The target was a DUF4440 domain-containing protein from Comamonadaceae.

Target sequence: MHKELVELRSGWYEAYIKGDVTRLATIEGPEFIVVGPHGVEEPSKRLNGISEAVKAGRWFPHGSQAVDESLSWQAISPDVVIAFGVGQIETPRGMGSTVKFTELWKRASINWQVVHLHYSELAP

Starting minibinder sequence: NDEFGFFFFLPHILYKNYIRDLERRLAARGGDDSEESRELRRLLREAREDYRGAREFYEDWVRRNQ

The predicted pose of the binder on its target:
């Protein structure tokens, strides 16, 4: 159900911005892969890197949040849904770059997990 | 253009856009010595220091995890 996914996805971005790696691990599937302008993120290193950045005070500043400018959903099957759109991160100092994204959400058993994120960014 | 790391939405990437905006605003003032221009220069210095620190942390992390 899309309402259920909207809430889960919102929690996923909140956990990412806060660097809450425990919660990220519950929402991201074991095969979760991120592909961006710089290549593929290694799944085994991603959460450790976030955790280290939080401990060093180098993660997102307080008051940051993810903002969608657009968000669309495409049901591929009862258990596979694509979310795509345009978004950015707001911070107390200003807005981040606008990104276009595609997320693949998959239901394993009774729970949804995100298993793939692809995004691109336009340099100003 | 600019490289992002292998995590998405790295904090130092956010400072890049903020810095670029400050640079554009300062350039539009033509090098005057107004109070507004001095504030922009202060903000720009601070943002550049934050960016460098965050970027150096990220680059060090990459080296340690290769």
């Amino acid at each position: 159900m899309h309402k259920e996914l909207v809430e889960l996805r919102s929690g996923w971005y909140e956990a990412y911005i806060k660097g809450d790696v425990t919660r990220l691990a519950t929402i991201e599937g074991p095969e979760f892969i991120v592909v961006g302008p710089h290549g593929v993120e290694e799944p085994s290193k991603r959460l450790n890197g976030i955790s280290e950045a939080v401990k060093a005070g180098r993660w997102f500043p307080h008051g940051s949040q993810a903002v969608d400018e657009s968000l669309s959903w495409q049901a591929i099957s009862p258990d596979v849904v694509i979310a795509f759109g345009v978004g950015q991160i707001e911070t107390p100092r200003g807005m981040g770059s606008t990104v276009k994204f595609t997320e693949l959400w998959k239901r394993a058993s009774i729970n949804w997990q995100v298993v793939h994120l692809h995004y691109s960014e336009l340099a100003p | 253009n600019d490289e992002f790391g292998f995590f998405f939405f790295l904090p130092h990437i956010l400072y890049k856009n903020y810095i670029r905006d400050l640079e554009r605003r300062l350039a539009a003032r033509g090098g005057d010595d107004s109070e507004e221009s001095r504030e922009l220069r202060r903000l720009l210095r601070e943002a550049r220091e934050d960016y460098r620190g965050a970027r150096e942390f990220y680059e060090d992390w990459v080296r340690r995890n290769q």

Every structure and binding outcome described here was computed, not measured.

The first round changed G to S at position 5 and F to I at position 8, in the binder's first helix. G5 had grazed target H38, while F8 had rested on target V34, L117 and Y119 and made backbone hydrogen bonds to Y16 and E41. Placed in the starting design, the pair left predicted binding about where it was and was not kept. S5 brushed target H38 and E41, and I8 had no steady partner. The contacts did not explain why losing the ring cost so little.

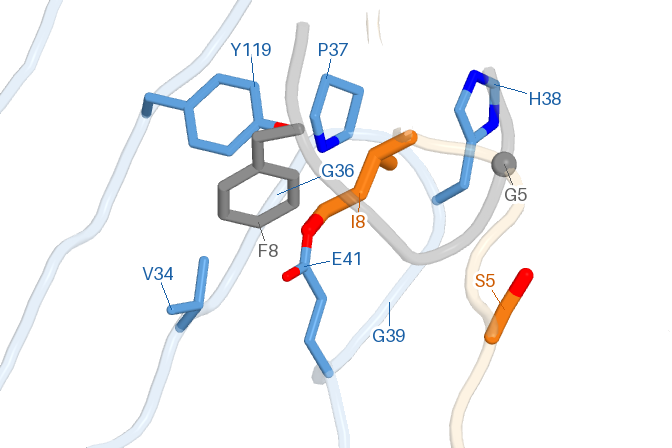
G to S at position 5 and F to I at position 8 near target V34, H38 and Y119, with old side chains gray, new ones orange and target residues blue. The close-ups each come from a single predicted structure, whose polar contacts are dashed; only those that persist from model to model count as bonds in the text.

Round two changed Y to M at position 18, where the first-helix tyrosine had leaned on target R93. The substitution was a predicted winner for binding and gave a new running best. Methionine met the same arginine, and its flexible chain may have fitted there more easily than a rigid ring.

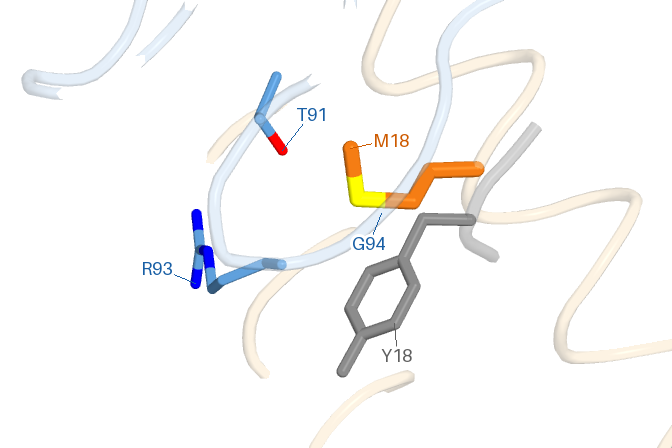
Y to M at position 18, beside target T91, R93 and G94.

Round three changed L to D at position 43, a second-helix site with no lasting target contact. Computed binding stayed roughly put, and leucine remained. The aspartate only skimmed target R93, perhaps too loosely for their opposite charges to matter.

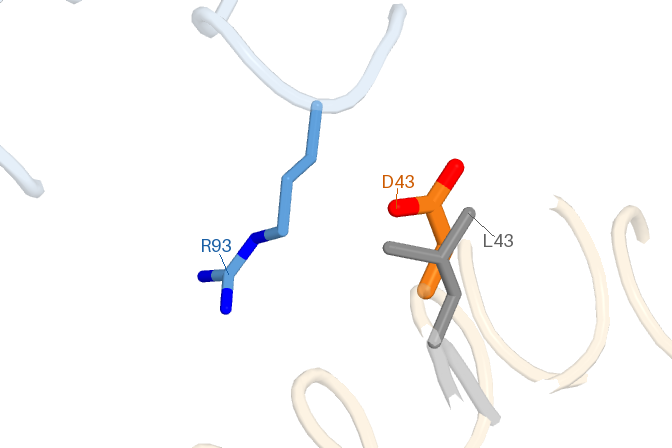
L to D at position 43, near target R93.

Round four combined L to D at position 43 with L to V at position 14, whose first-helix leucine had touched target F60, T91 and G96. Here the pair raised predicted binding and was carried forward. V14 settled against target F60, I89 and G96, and D43 against R93, while binder N17 gained a hydrogen bond to the target's G96 backbone. Since D43 alone had been neutral, the smaller valine probably mattered, possibly by letting the helix sit closer.

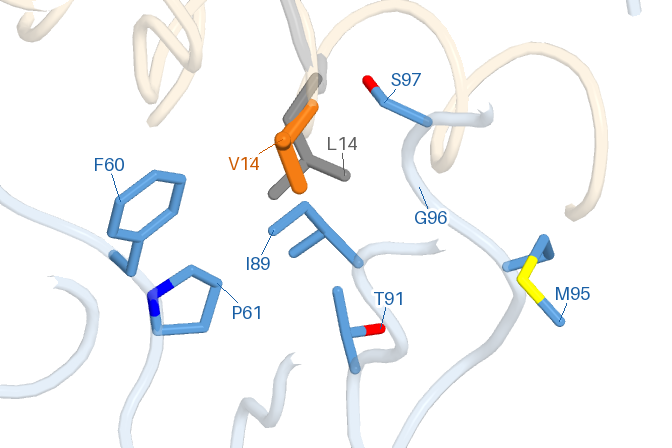
L to V at position 14, among target F60, I89, T91 and G96.

Round five changed N to F at position 17, where the first-helix asparagine had hydrogen-bonded to target S97 and the G96 backbone. This was a loss for modelled binding, so asparagine stayed. The ring lay against target S97, E121 and P124, but that packing apparently could not replace the amide's hydrogen bonds.

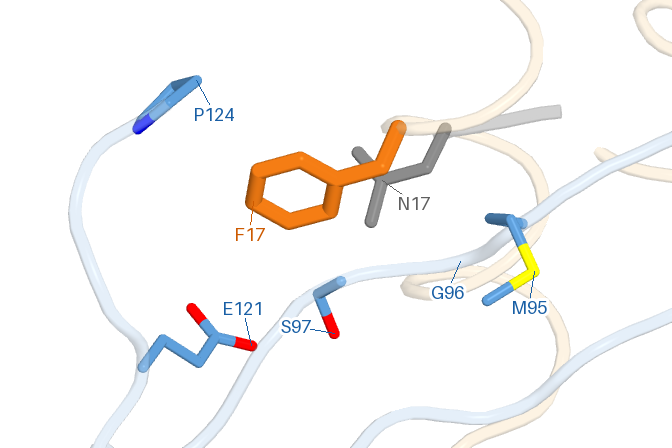
N to F at position 17, with target G96, S97, E121 and P124.

Round six changed G to S at position 5 and F to Y at position 6, both early in the first helix and in faint contact with target E41. Per the model, the pair probably enhanced recognition, and both were retained. S5 lightly touched the target loop from H38 to E42, Y6 brushed its E41 and E42, and binder F8 gained packing against target G49 and W59. Hydroxyl groups may have suited this polar loop, though the two contributions could not be separated.

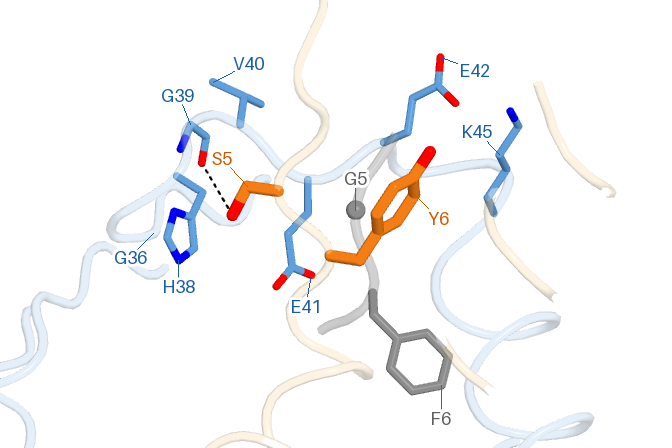
G to S at position 5 and F to Y at position 6, along target H38 to E42.

Round seven changed L to S at position 10, where the first-helix leucine had nestled against target F60 and I89. In the running best, this shifted predicted binding unfavorably and was discarded. Serine held no steady contact, probably being too short and polar for that hydrophobic patch.

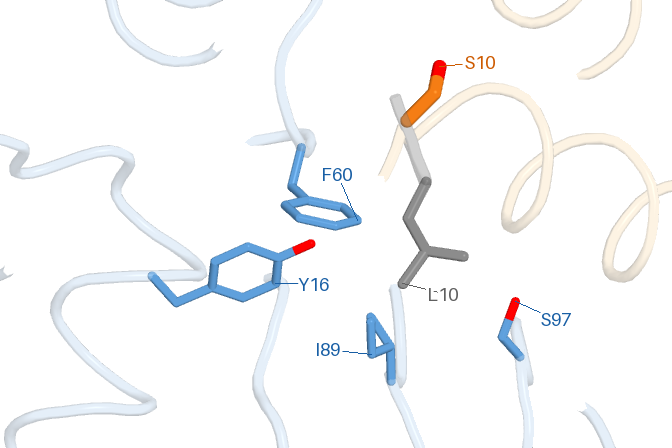
L to S at position 10, facing target Y16, F60 and I89.

Round eight changed F to H at position 8 and N to Q at position 17. F8 had touched target G49, I50 and W59, and N17 had hydrogen-bonded to target G96 and E121. The pair was a predicted loser for binding and was dropped. H8 lay among target W12, Y13, Y16, L117 and Y119, Q17 merely rested on target S97, and binder L10 left its hydrophobic patch. The altered seating or the lost amide bonds could have been responsible.

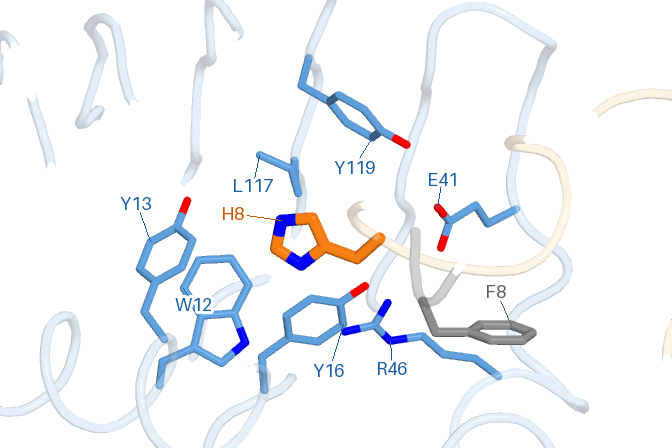
F to H at position 8 near target W12, Y13 and Y16, with the old binder overlaid on the new pose.

Round nine changed A to F at position 54, where the second-helix alanine had scarcely reached target R58. Computed binding went up, and the substitution was kept. The ring itself only grazed target R58 and W59, but binder L10, I13 and Y15 gained contacts with target Y16, S97 and F60, respectively. The added bulk may therefore have acted indirectly, by adjusting the first helix.

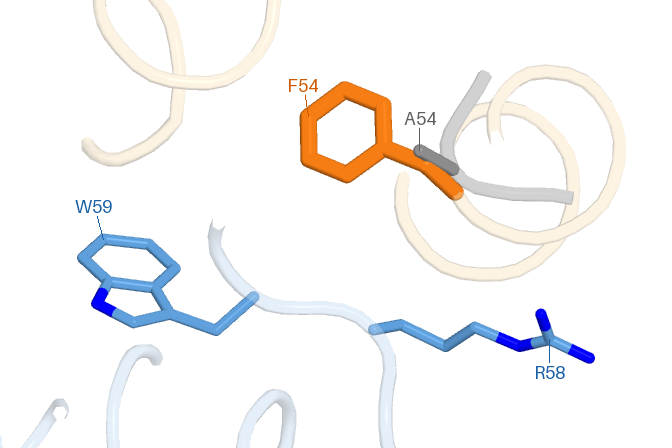
A to F at position 54, beside target R58 and W59.

Round ten changed Y to F at position 6 and M to Y at position 18. Y6 had brushed target E41, while M18 had touched target P61, T91 and R93 and shared a backbone hydrogen bond with M95. Here the two reversions lowered predicted binding and were set aside. F6 met target E42, and Y18 met target T91, R93 and G94 without the M95 bond. This agreed with the earlier preference for methionine, although position 6 may also have contributed.

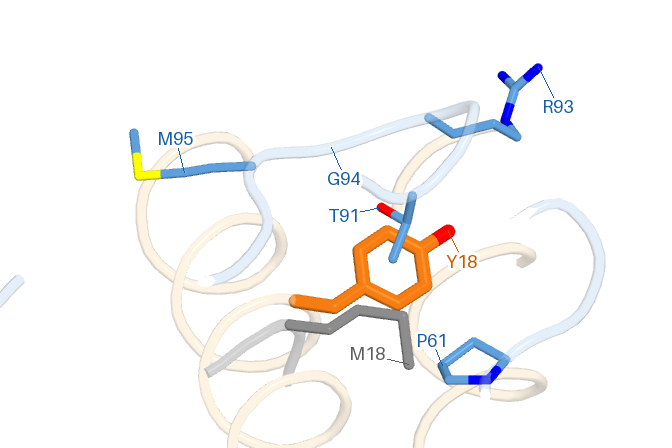
M to Y at position 18, among target P61, T91, R93 and M95.

Round eleven changed F to N at position 4 and R to Q at position 64, near opposite ends of the binder chain. F4 had skimmed target H38, and R64 had formed a salt bridge with target E52. The pair was a gain for modelled binding and entered the running best. N4 rested on target K45, Q64 had no stable partner, and binder E3 and Y6 gained hydrogen bonds to the backbones of target E42 and H38. Closer pairing with that loop plausibly outweighed the lost salt bridge, but neither substitution was tested alone.

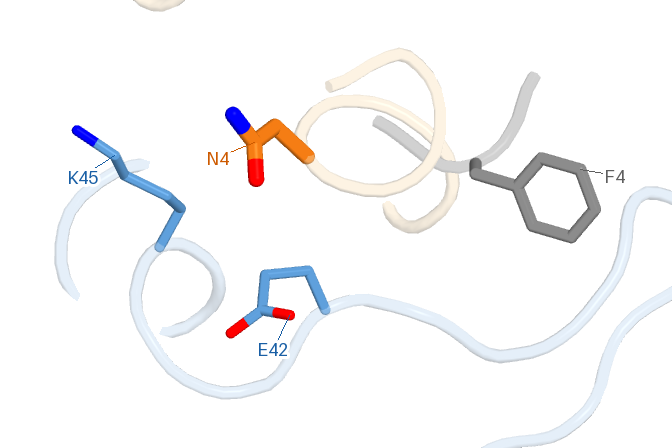
F to N at position 4 near target E42 and K45, with the old binder overlaid on the new pose.

Round twelve changed A to I at position 47, a second-helix site in glancing contact with target R93. According to the model, this probably impaired recognition, and alanine stayed. Isoleucine still only grazed R93, while binder M18 lost that arginine and binder V14 lost target G96. The branched side chain may have crowded its neighbors.

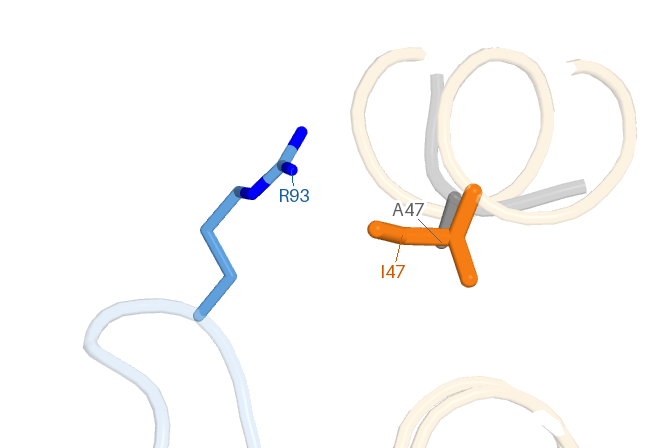
A to I at position 47, near target R93.

Round thirteen changed L to F at position 22 and F to I at position 54. L22, in the first helix, had leaned on target R93, and F54 had brushed target R58 and W59. Introduced together, they moved predicted binding unfavorably and were not adopted. F22 still met R93 and I54 pressed against R58, but binder E3 and N4 released target E42 and K45. The cost may thus have arisen away from either substitution.

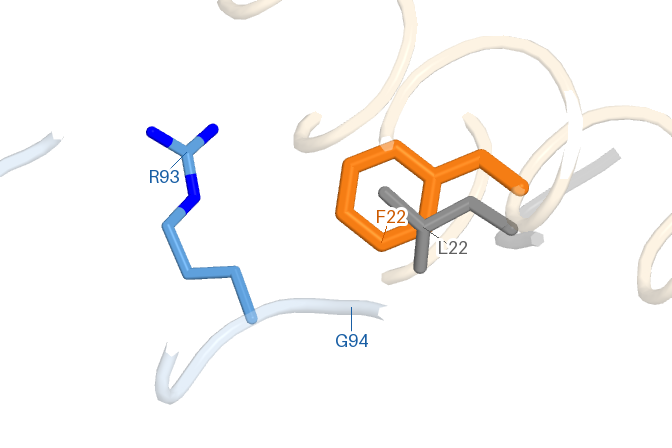
L to F at position 22, beside target R93 and G94.

Round fourteen changed F to R at position 9 and Y to N at position 15, both in the first helix. F9 had touched target P37, H38 and Y119, while Y15 had covered target F60 and P61 and hydrogen-bonded to the W59 backbone. The pair came out a loser for computed binding and was rejected. R9 gained a hydrogen bond to target H38 and a salt bridge with E121, but N15 retained only P61. The new polar links apparently did not repay the removal of two aromatic rings.

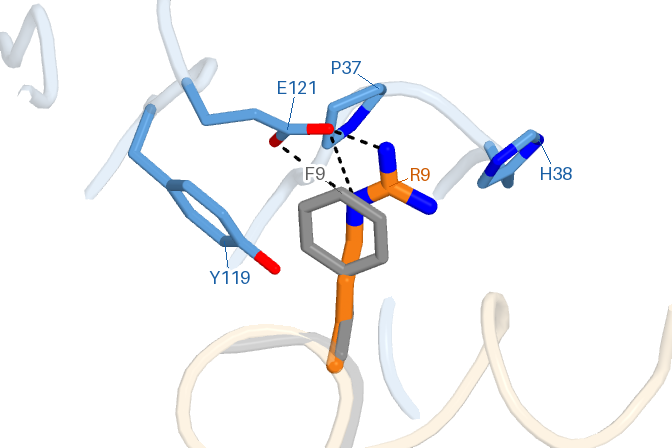
F to R at position 9, with target P37, H38, Y119 and E121.

Round fifteen changed P to F at position 11 and R to Y at position 25, again in the first helix. P11 had sat against target W59 and F60, and R25 had hydrogen-bonded to the target's R93 backbone. Predicted binding went down sharply, and neither was kept. F11 met the same two rings, whereas Y25 had no steady contact. Losing proline's backbone constraint, arginine's hydrogen bond or both could have explained the fall.

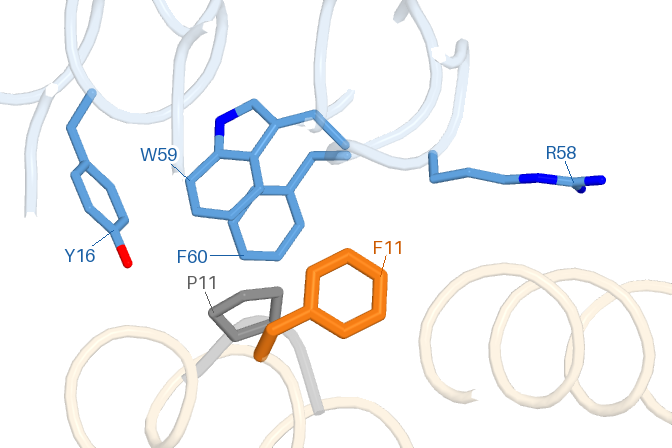
P to F at position 11, beside target W59 and F60.

Round sixteen changed N to F at position 4 and L to F at position 10. N4 had touched target K45, and L10 had lain among target Y16, F60, I89 and Y119. Here modelled binding fell, leaving the running best unchanged. F10 added target V99, but F4 only brushed target H38, and binder E3 lost its bond to target E42. Extra hydrophobic contact seemingly failed to offset a looser hold on the loop.

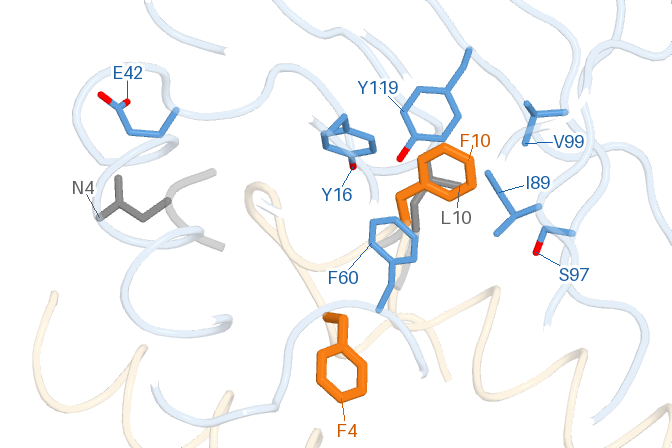
N to F at position 4 and L to F at position 10, with target Y16, E42, F60, I89 and V99.

Round seventeen changed N to R at position 17 and F to E at position 54. N17 had hydrogen-bonded to target G96 and E121, and F54 had grazed target R58 and W59. The pair was a large loss for predicted binding and was discarded. No reliable arrangement of the complex emerged, so contacts could not explain the result.

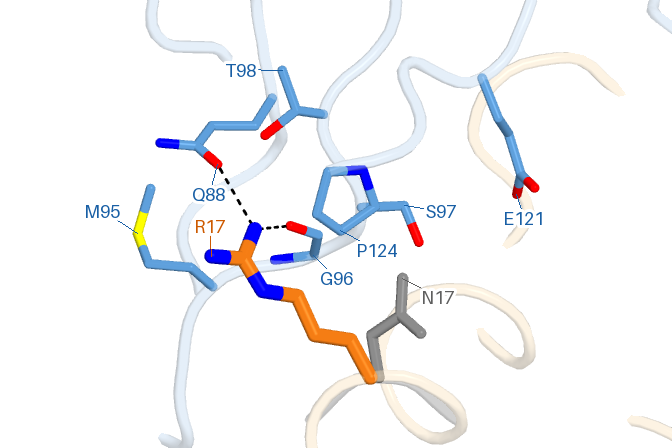
N to R at position 17, near target G96, S97 and E121.

The overall best was the design from round eleven, carrying N4, S5, Y6, V14, M18, D43, F54 and Q64. It was predicted to bind far better than the start, with a confidently modelled interface.

Final sequence: NDENSYFFFLPHIVYKNMIRDLERRLAARGGDDSEESRELRRDLREAREDYRGFREFYEDWVRQNQ

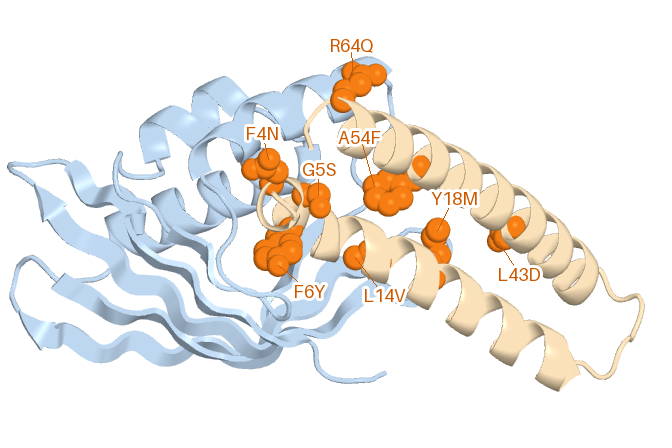
The final complex, with the target pale blue, the binder pale orange and side chains that differ from the start as orange spheres.

The predictions favored a hydrophobic first-helix face, with binder L10, P11, V14 and Y15 gathered around target F60, binder F7 and F8 against target W59, and binder F9 against target Y119. Beside it they favored a short amide at position 17 to bond with target G96, and flexible methionine at 18. Binder L22, R25, D43 and D50 surrounded target R93, the last through a salt bridge. Polar residues at positions 4 to 6 accompanied closer pairing with the target's H38 to E42 loop. On the second helix, small alanine was preferred at 47 and phenylalanine at 54, while the unvaried F57 and W61 covered the target helix around E52.

The predictions disfavored serine at position 10, isoleucine at 47 and every design with a larger residue at 17. They also argued against replacing binder F9 and Y15 together, or P11 and R25 together, even when new contacts appeared in exchange.